# A minibinder interface with steroid delta-isomerase

The starting design was a 92-residue, three-helix minibinder set against loops and the C-terminal helical region of steroid delta-isomerase from Betaproteobacteria. All structures and binding outcomes described here were computed, and none was measured in an assay.

Target sequence: MENSFKIDALRGAIETLQLKYETISIATIDELVALYAMDASFKDPFNRVVGRDEIKKIFIKMFEQVDYPRFIVRQALQKDHSACLLWEFHFQFKRWDTTKKCVTGVSWLQFNEDCLVSSHTDYWDPAEGIYEHLPLIGSLMKGLKKLA

Starting binder sequence: SEDDFGVTPEEVAELRKELLEEKKLFEEDIKLYFKMASGGGDNPELKKQLEEVLKLMDEAVDAAVEAMRKKGMSAEEALEAFRKLMRSMAKN

Modelled complex:
């Protein structure tokens, strides 16, 4: 068994990560990324990268692509050196369809001996709540004929 | 003359530049939406739909330019008509 000091420190690291998730912004991304090991791995449905700098690029790109991004962590579970964050990600597209969107998911996290994230895997369904609102091509065609 | 309402080639080029910049912003949203809808996988039907939308968006640029050139719409009116057309693809 790892000593109780390490388990308590890990609980604090998980709480800090959860807070950085929930207060994430372009201005604070460096603080979030500092919670990752230099060689941390990150994987989600669209990305598979290694390194703190590559992880930062993923977070920056996500916030560049959408408006009003906000994580809400609904539950955080810890076992040994692993954590699971159950979250909702709320956002809006920037121009075309500005209705509020929500994607639910889970972050599976491994921590190293320095209580930094060494492995981060996001599990979520990109299509959930999205695919039923595909662009209305008929409306575009009708409007184009009127403009023309 | 070369145009129907005294519109200069410079005015056409400037409007087209602005329309293409707006189109790019809508395209970023549209491409992200289709990427999410496909789940990151290969979906030939969704790929076809995306290609059709992108083609129609190009046609909308041309139509907005022609609305200025041939129907007397101001550059600002043409740009707003384009934006309204792009937003018409959303359910709201």
């Amino acid at each position: 068994m790892e000593n109780s000091f390490k388990i308590d420190a890990l609980r604090g690291a998980i709480e800090t990560l959860q807070l950085k998730y929930e207060t994430i912004s372009i201005a604070t991304i460096d603080e979030l990324v500092a919670l990752y090991a230099m060689d941390a791995s990150f994987k989600d449905p669209f990305n598979r990268v290694v390194g703190r700098d590559e992880i930062k690029k993923i977070f920056i790109k996500m916030f560049e692509q959408v408006d009003y991004p906000r994580f809400i962590v609904r539950q955080a579970l810890q076992k040994d050196h692993s954590a699971c964050l159950l979250w909702e990600f709320h956002f809006q597209f920037k121009r075309w369809d500005t209705t509020k969107k929500c994607v639910t998911g889970v972050s599976w996290l491994q921590f190293n001996e320095d209580c930094l994230v060494s492995s981060h895997t996001d599990y979520w369904d990109p299509a959930e709540g999205i695919y039923e609102h595909l662009p209305l091509i008929g409306s575009l065609m009708k409007g184009l004929k009127k403009l023309a | 003359s070369e145009d129907d309402f005294g519109v200069t080639p410079e005015e056409v080029a400037e409007l087209r530049k602005e329309l293409l910049e707006e189109k790019k912003l809508f395209e970023e949203d549209i491409k992200l939406y289709f990427k999410m809808a496909s789940g990151g996988g290969d979906n030939p039907e969704l790929k076809k739909q995306l290609e059709e939308v992108l083609k129609l968006m190009d046609e909308a640029v041309d139509a907005a330019v022609e609305a200025m050139r041939k129907k007397g719409m101001s550059a600002e009116e043409a740009l707003e008509a384009f934006r309204k057309l792009m937003r018409s693809m959303a359910k709201n």

Binder helix 1 lay along the target's F93–W96 loop, where binder D29 hydrogen-bonded to the backbone and binder Y33 reached across to target I130–P135. Helices 2 and 3 covered a largely hydrophobic stretch of the target that included I137, L140, L144 and L147.

## The interface margins

Round 1 combined A13R, F26Y and V53A and scored level with the starting design, which remained the baseline. Binder position 13 had no stable target contact in either form. Y26 kept an aromatic ring against target R95 and W96, and the smaller A53 still reached target I137, consistent with the neutral result.

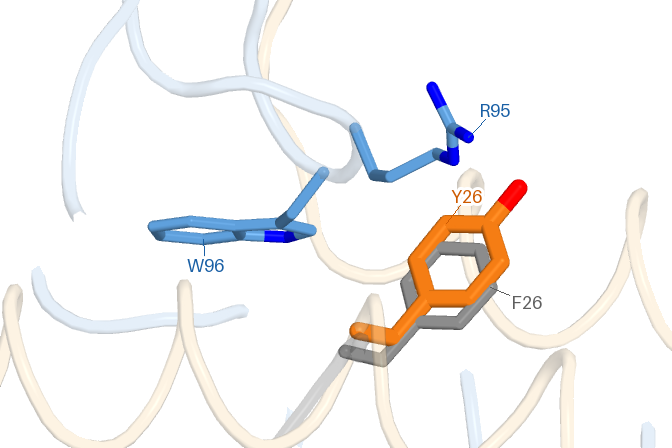
F26Y beside target R95 and W96, with the old side chain in gray, the new one in orange and target residues in blue. In every panel, a dashed line is a polar contact in that particular model; the text counts only contacts that most of the models share.

In round 2, A37S left the modelled interface about as good as before and was not retained. The alanine had only grazed target A127, I130, Y131 and L134, and the serine grazed I130 and Y131. Its hydroxyl gained no hydrogen bond to the target.

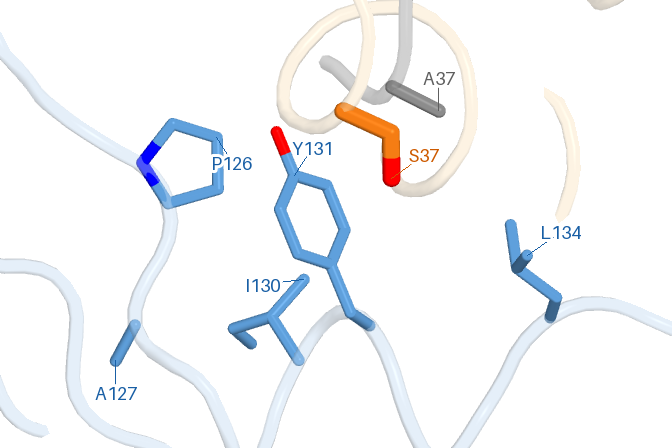
A37S near target P126, A127, I130, Y131 and L134.

Round 3 introduced A64S, A81L and M86R, which scored below the baseline and were discarded. L81 sat more firmly against target L147, but binder positions 63 and 64 lost their hold on that residue. R86 traded light contact with target W96 and L140 for a brush with R95, where like charges may have been unfavorable.

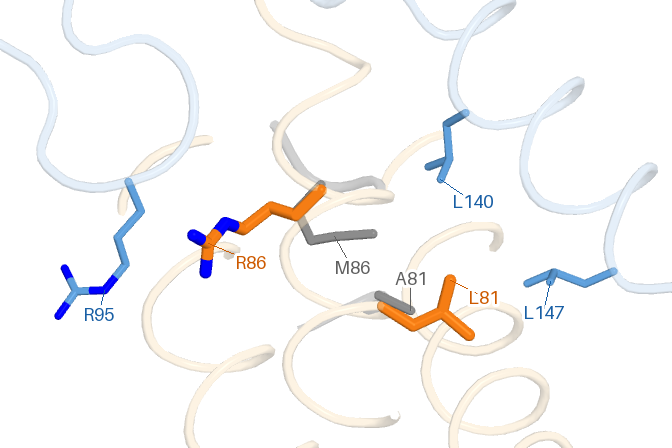
A81L and M86R with target R95, L140 and L147.

## Helix 1 and the target loops

The round 4 edits, D29N, F34M and A63G, were expected to reduce affinity sharply and were dropped. N29 kept hydrogen bonds to the backbone of target K94 and R95 but lost the bond to W96 and the packing against F93 and W96. A neutral amide may suit this backbone less well than a carboxylate. However, M34 also lost target L134, and the helix-weakening G63 scarcely reached target L147, so no single cause was isolated.

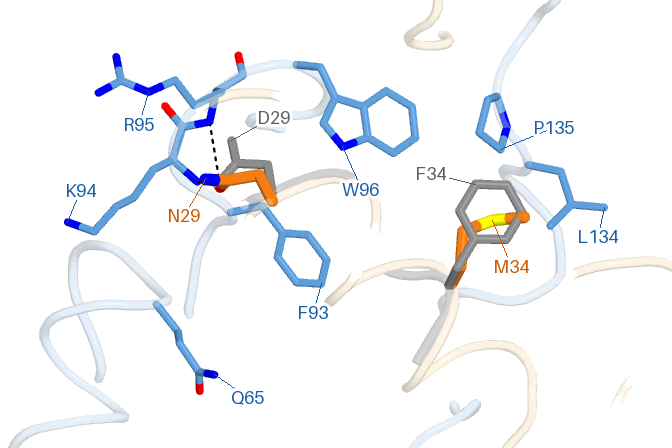
D29N and F34M with target Q65, F93–W96, L134 and P135.

With L25F, L46K and V53H, round 5 scored about even with the baseline, which stayed in place. F25 rested on target R95 as leucine had, and K46 gave up a marginal contact with target L134. H53 added a hydrogen bond to the backbone of target P135, although the set as a whole gained nothing.

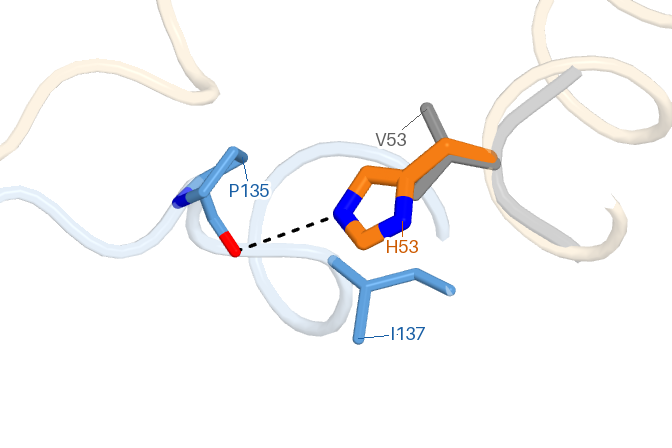
V53H beside target P135 and I137.

Round 6 tested Y33T, S88H and M89V, and the modelled interface deteriorated. T33 retained target F93 and L134 but lost the ring's wider packing and its hydrogen bonds to the I130 and L134 backbone. V89 lost target W96 and a backbone bond to L136, while H88 made no lasting contact. Shortening two side chains around target W96 may have left it poorly covered, and the set was not kept.

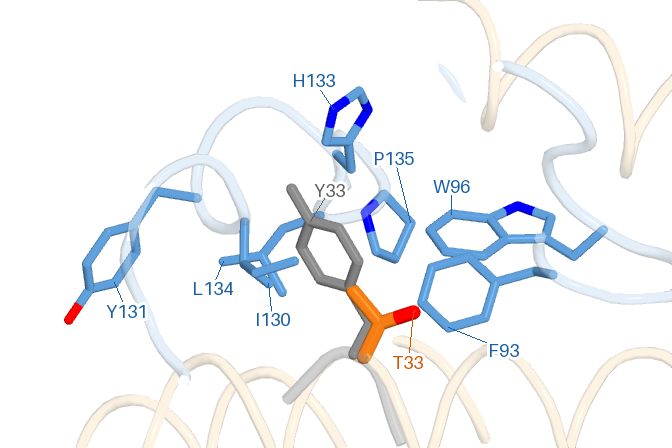
Y33T among target F93, W96, I130, Y131 and H133–P135.

In round 7, L32P scored far below the baseline and was rejected. L32 had lain against target Q65 and F93, whereas the variant could not be placed reliably on the target. Proline lacks the backbone NH needed within a helix and probably distorted the segment carrying binder D29 and Y33.

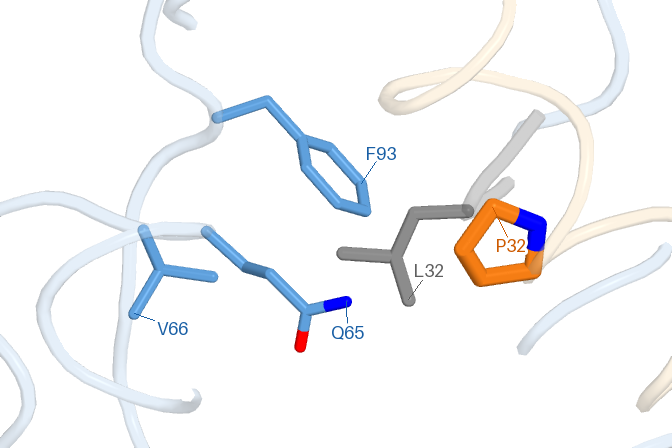
L32P with target Q65, V66 and F93.

Round 8 brought together D29I, E59P and A60H, which were predicted to reduce affinity greatly and were set aside. No dependable binding arrangement emerged. An isoleucine side chain cannot reproduce the hydrogen bonds from D29 to the backbone of target K94–W96. Proline and a bulky histidine could also have disturbed helix 2 where it skimmed target L144 and L147.

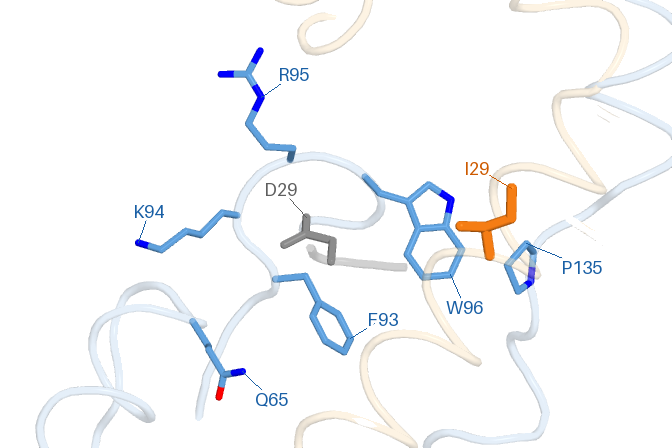
D29I, with the variant superimposed on the earlier design's pose, beside target Q65, F93–W96 and P135.

E22Y, Y33R and A60M, in round 9, scored far below the baseline and were not adopted. The binder's placement was too uncertain for new contacts to be read. E22 and A60 had been peripheral, so a charge in the largely hydrophobic site of Y33 was a plausible cause, though added bulk at the other positions could have contributed.

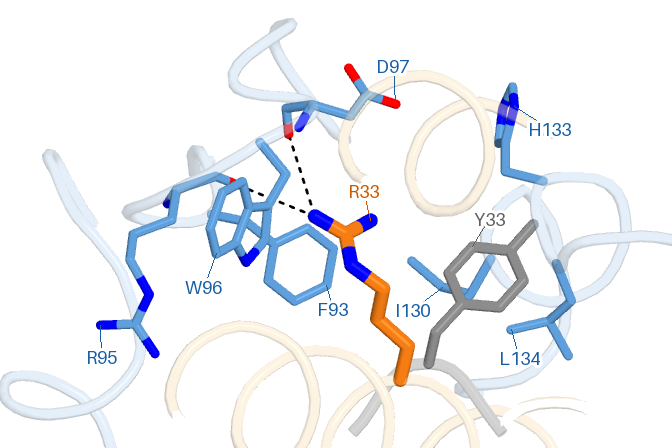
Y33R with target F93, R95–D97, I130, H133 and L134.

Round 10 made the single edit Y33H, and the modelled interface improved. Histidine kept target F93 and W96, released the I130–P135 segment and hydrogen-bonded to target D97. A compact ring with a polar partner apparently suited this loop despite its narrower reach. Binder V53 also gained contact with target P135, and the variant became the baseline.

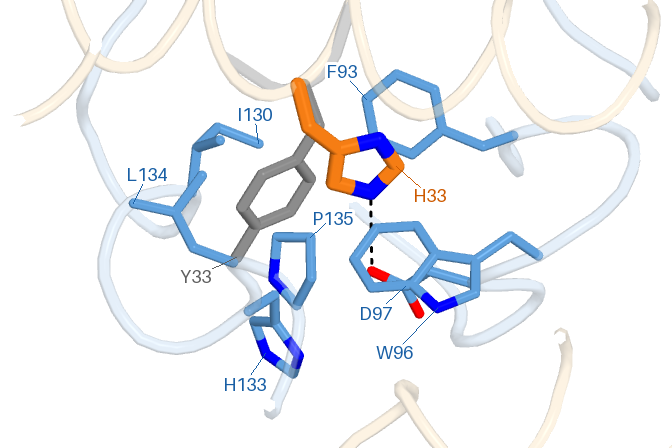
Y33H among target F93, W96, D97, I130 and H133–P135.

## The binder tail and neighboring contacts

In round 11, F26Y, A90R and K91S scored above the baseline and were all carried forward. R90 added a hydrogen bond to the backbone of target W96. S91 bonded to target H133 and the E132 backbone, which lysine had only brushed. Y26 preserved the contacts with target R95 and W96 and had appeared in a neutral set in round 1, so the tail was the likelier, though unproven, source of the gain.

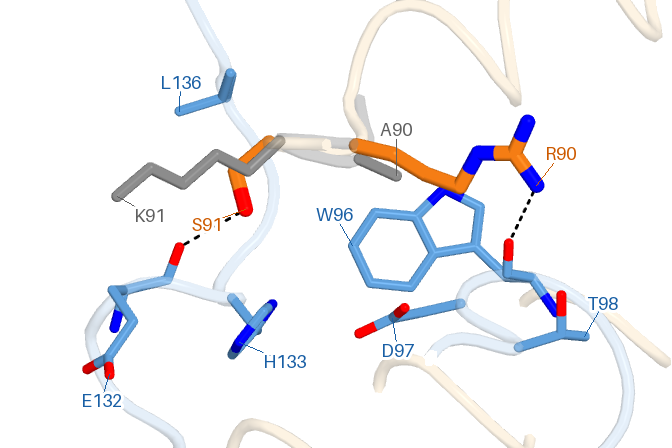
A90R and K91S with target W96–T98, E132, H133 and L136.

Round 12 applied H33T, F34I and S91Y, a set expected to reduce affinity and therefore left behind. T33 lost target F93, W96 and the D97 hydrogen bond, lying instead against I130, H133 and L134. I34 lost target P135 and hardly reached L134. Y91 exchanged the serine's hydrogen bonds for packing against target L136. Any of these losses could have mattered.

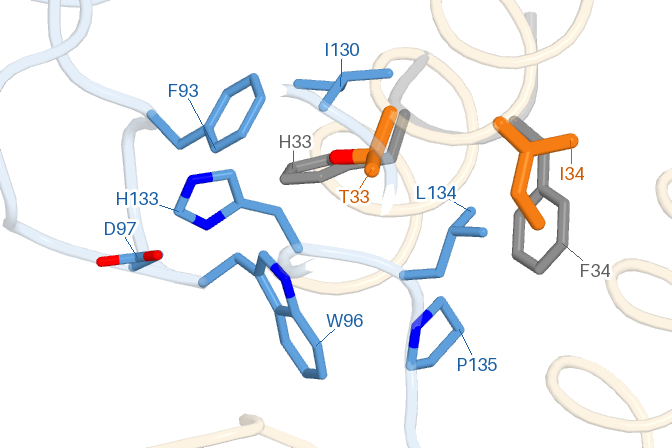
H33T and F34I beside target F93, W96, D97, I130 and H133–P135.

## The surface from target R95 to the C-terminal helix

With L25N, I30V and A81I in round 13, the modelled interface deteriorated markedly, and the baseline stood. Each edited residue kept its target partners: R95 for N25, W96 and P135 for V30, and L147 for I81. Elsewhere, binder H33 lost target H133, and binder A63 and K71 lost contacts at the target's C terminus. These shifts did not readily explain so large a decline.

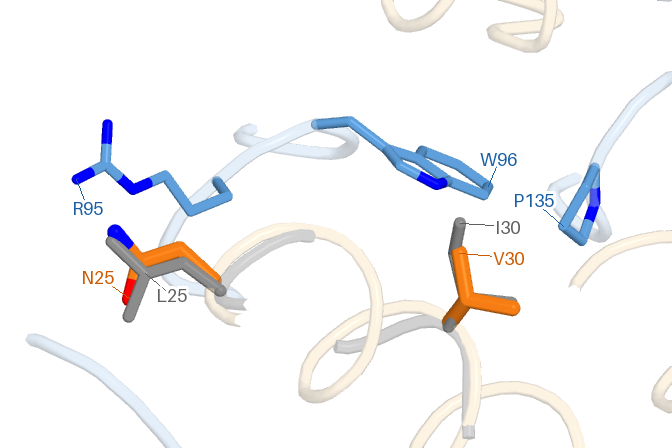
I30V and L25N with target R95, W96 and P135.

Round 14, comprising L25E, H33Y and L56A, scored on a par with the baseline and did not replace it. E25 formed a salt bridge with target R95, and the restored Y33 now hydrogen-bonded to target D97 and K101. A56 kept target L140 but lost M141 and L144, so the polar gains may have been offset by poorer hydrophobic packing.

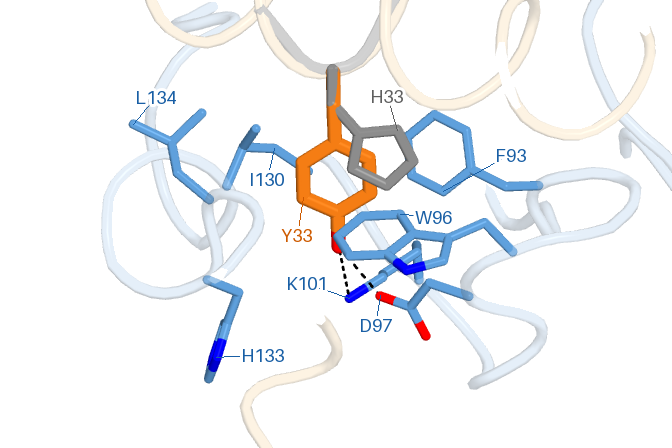
H33Y among target F93, W96, D97, K101, I130, H133 and L134.

In round 15, Y26K, L56Y and R90M scored far below the baseline and were abandoned. The prediction gave no trustworthy orientation for the binder. K26 removed an aromatic ring and put a positive charge at a site that had faced target R95. Y56 may have been too bulky or polar for target L140, M141 and L144, and M90 may have forfeited the hydrogen bond to target W96.

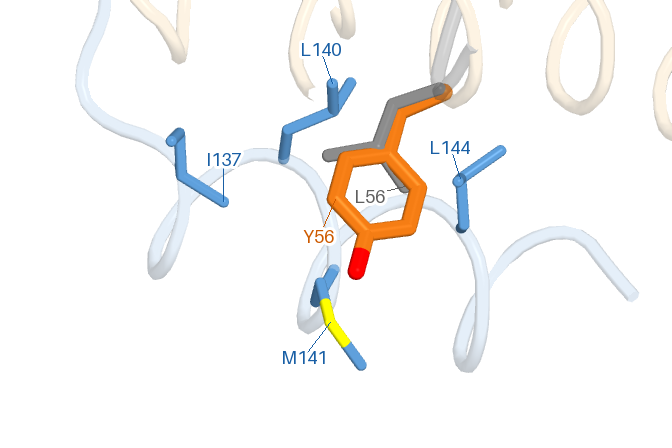
L56Y with target I137, L140, M141 and L144.

Round 16 combined I30F, H33V and V53L, which were expected to enhance affinity and were adopted. F30 presented a larger, aromatic surface to target W96 and P135, and L53 a longer side chain to target P135 and I137. V33 gave up target W96, H133 and the D97 bond, resting on F93 and L134. Binder E22 also gained a salt bridge with target R95. The larger neighbors may have compensated for the small valine, but the effects were not separated.

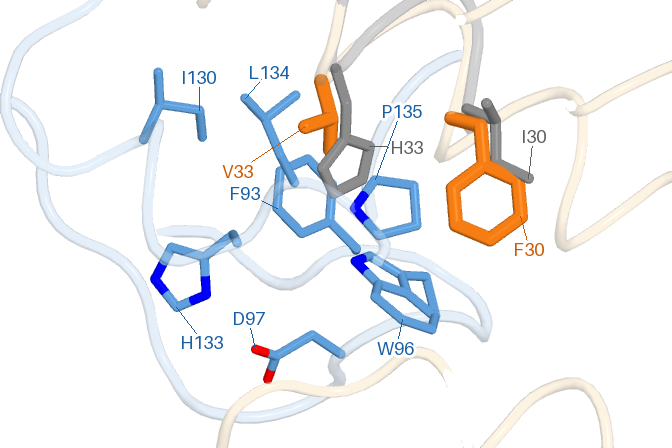
H33V and I30F among target F93, W96, D97, I130 and H133–P135.

## The complex as a whole

The round 16 variant was the best design overall. It carried F26Y, I30F, Y33V, V53L, A90R and K91S relative to the start, scored far above that design and had a confidently predicted interface.

Final binder sequence: SEDDFGVTPEEVAELRKELLEEKKLYEEDFKLVFKMASGGGDNPELKKQLEELLKLMDEAVDAAVEAMRKKGMSAEEALEAFRKLMRSMRSN

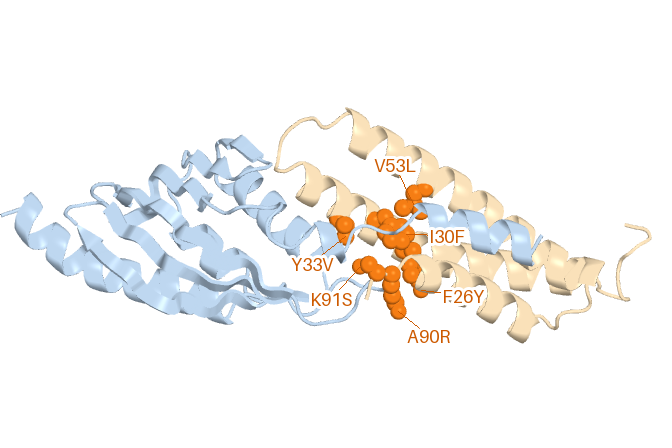
The final complex, with the target in pale blue, the binder in pale orange and side chains that differ from the start as orange spheres.

The predictions favored an unbroken helix 1, with binder D29 hydrogen-bonded to the backbone of target K94–W96 and binder L32 against target F93. Around this anchor, they favored aromatic residues at binder positions 26 and 30 beside target W96. Hydrophobic side chains at binder positions 34, 53, 56, 85 and 89 covered the target from L134 to L144, and hydrogen-bonding residues at 90 and 91 held the tail. Position 33 appeared to depend on its surroundings: histidine outscored tyrosine as a single edit, while valine served alongside F30 and L53.

The clearest thing to avoid was proline at binder position 32. The predictions also disfavored sets that replaced D29 or F34, put threonine or arginine at 33, enlarged A81, or placed a positive charge at 26 or 86 near target R95, although none of those edits was tested alone.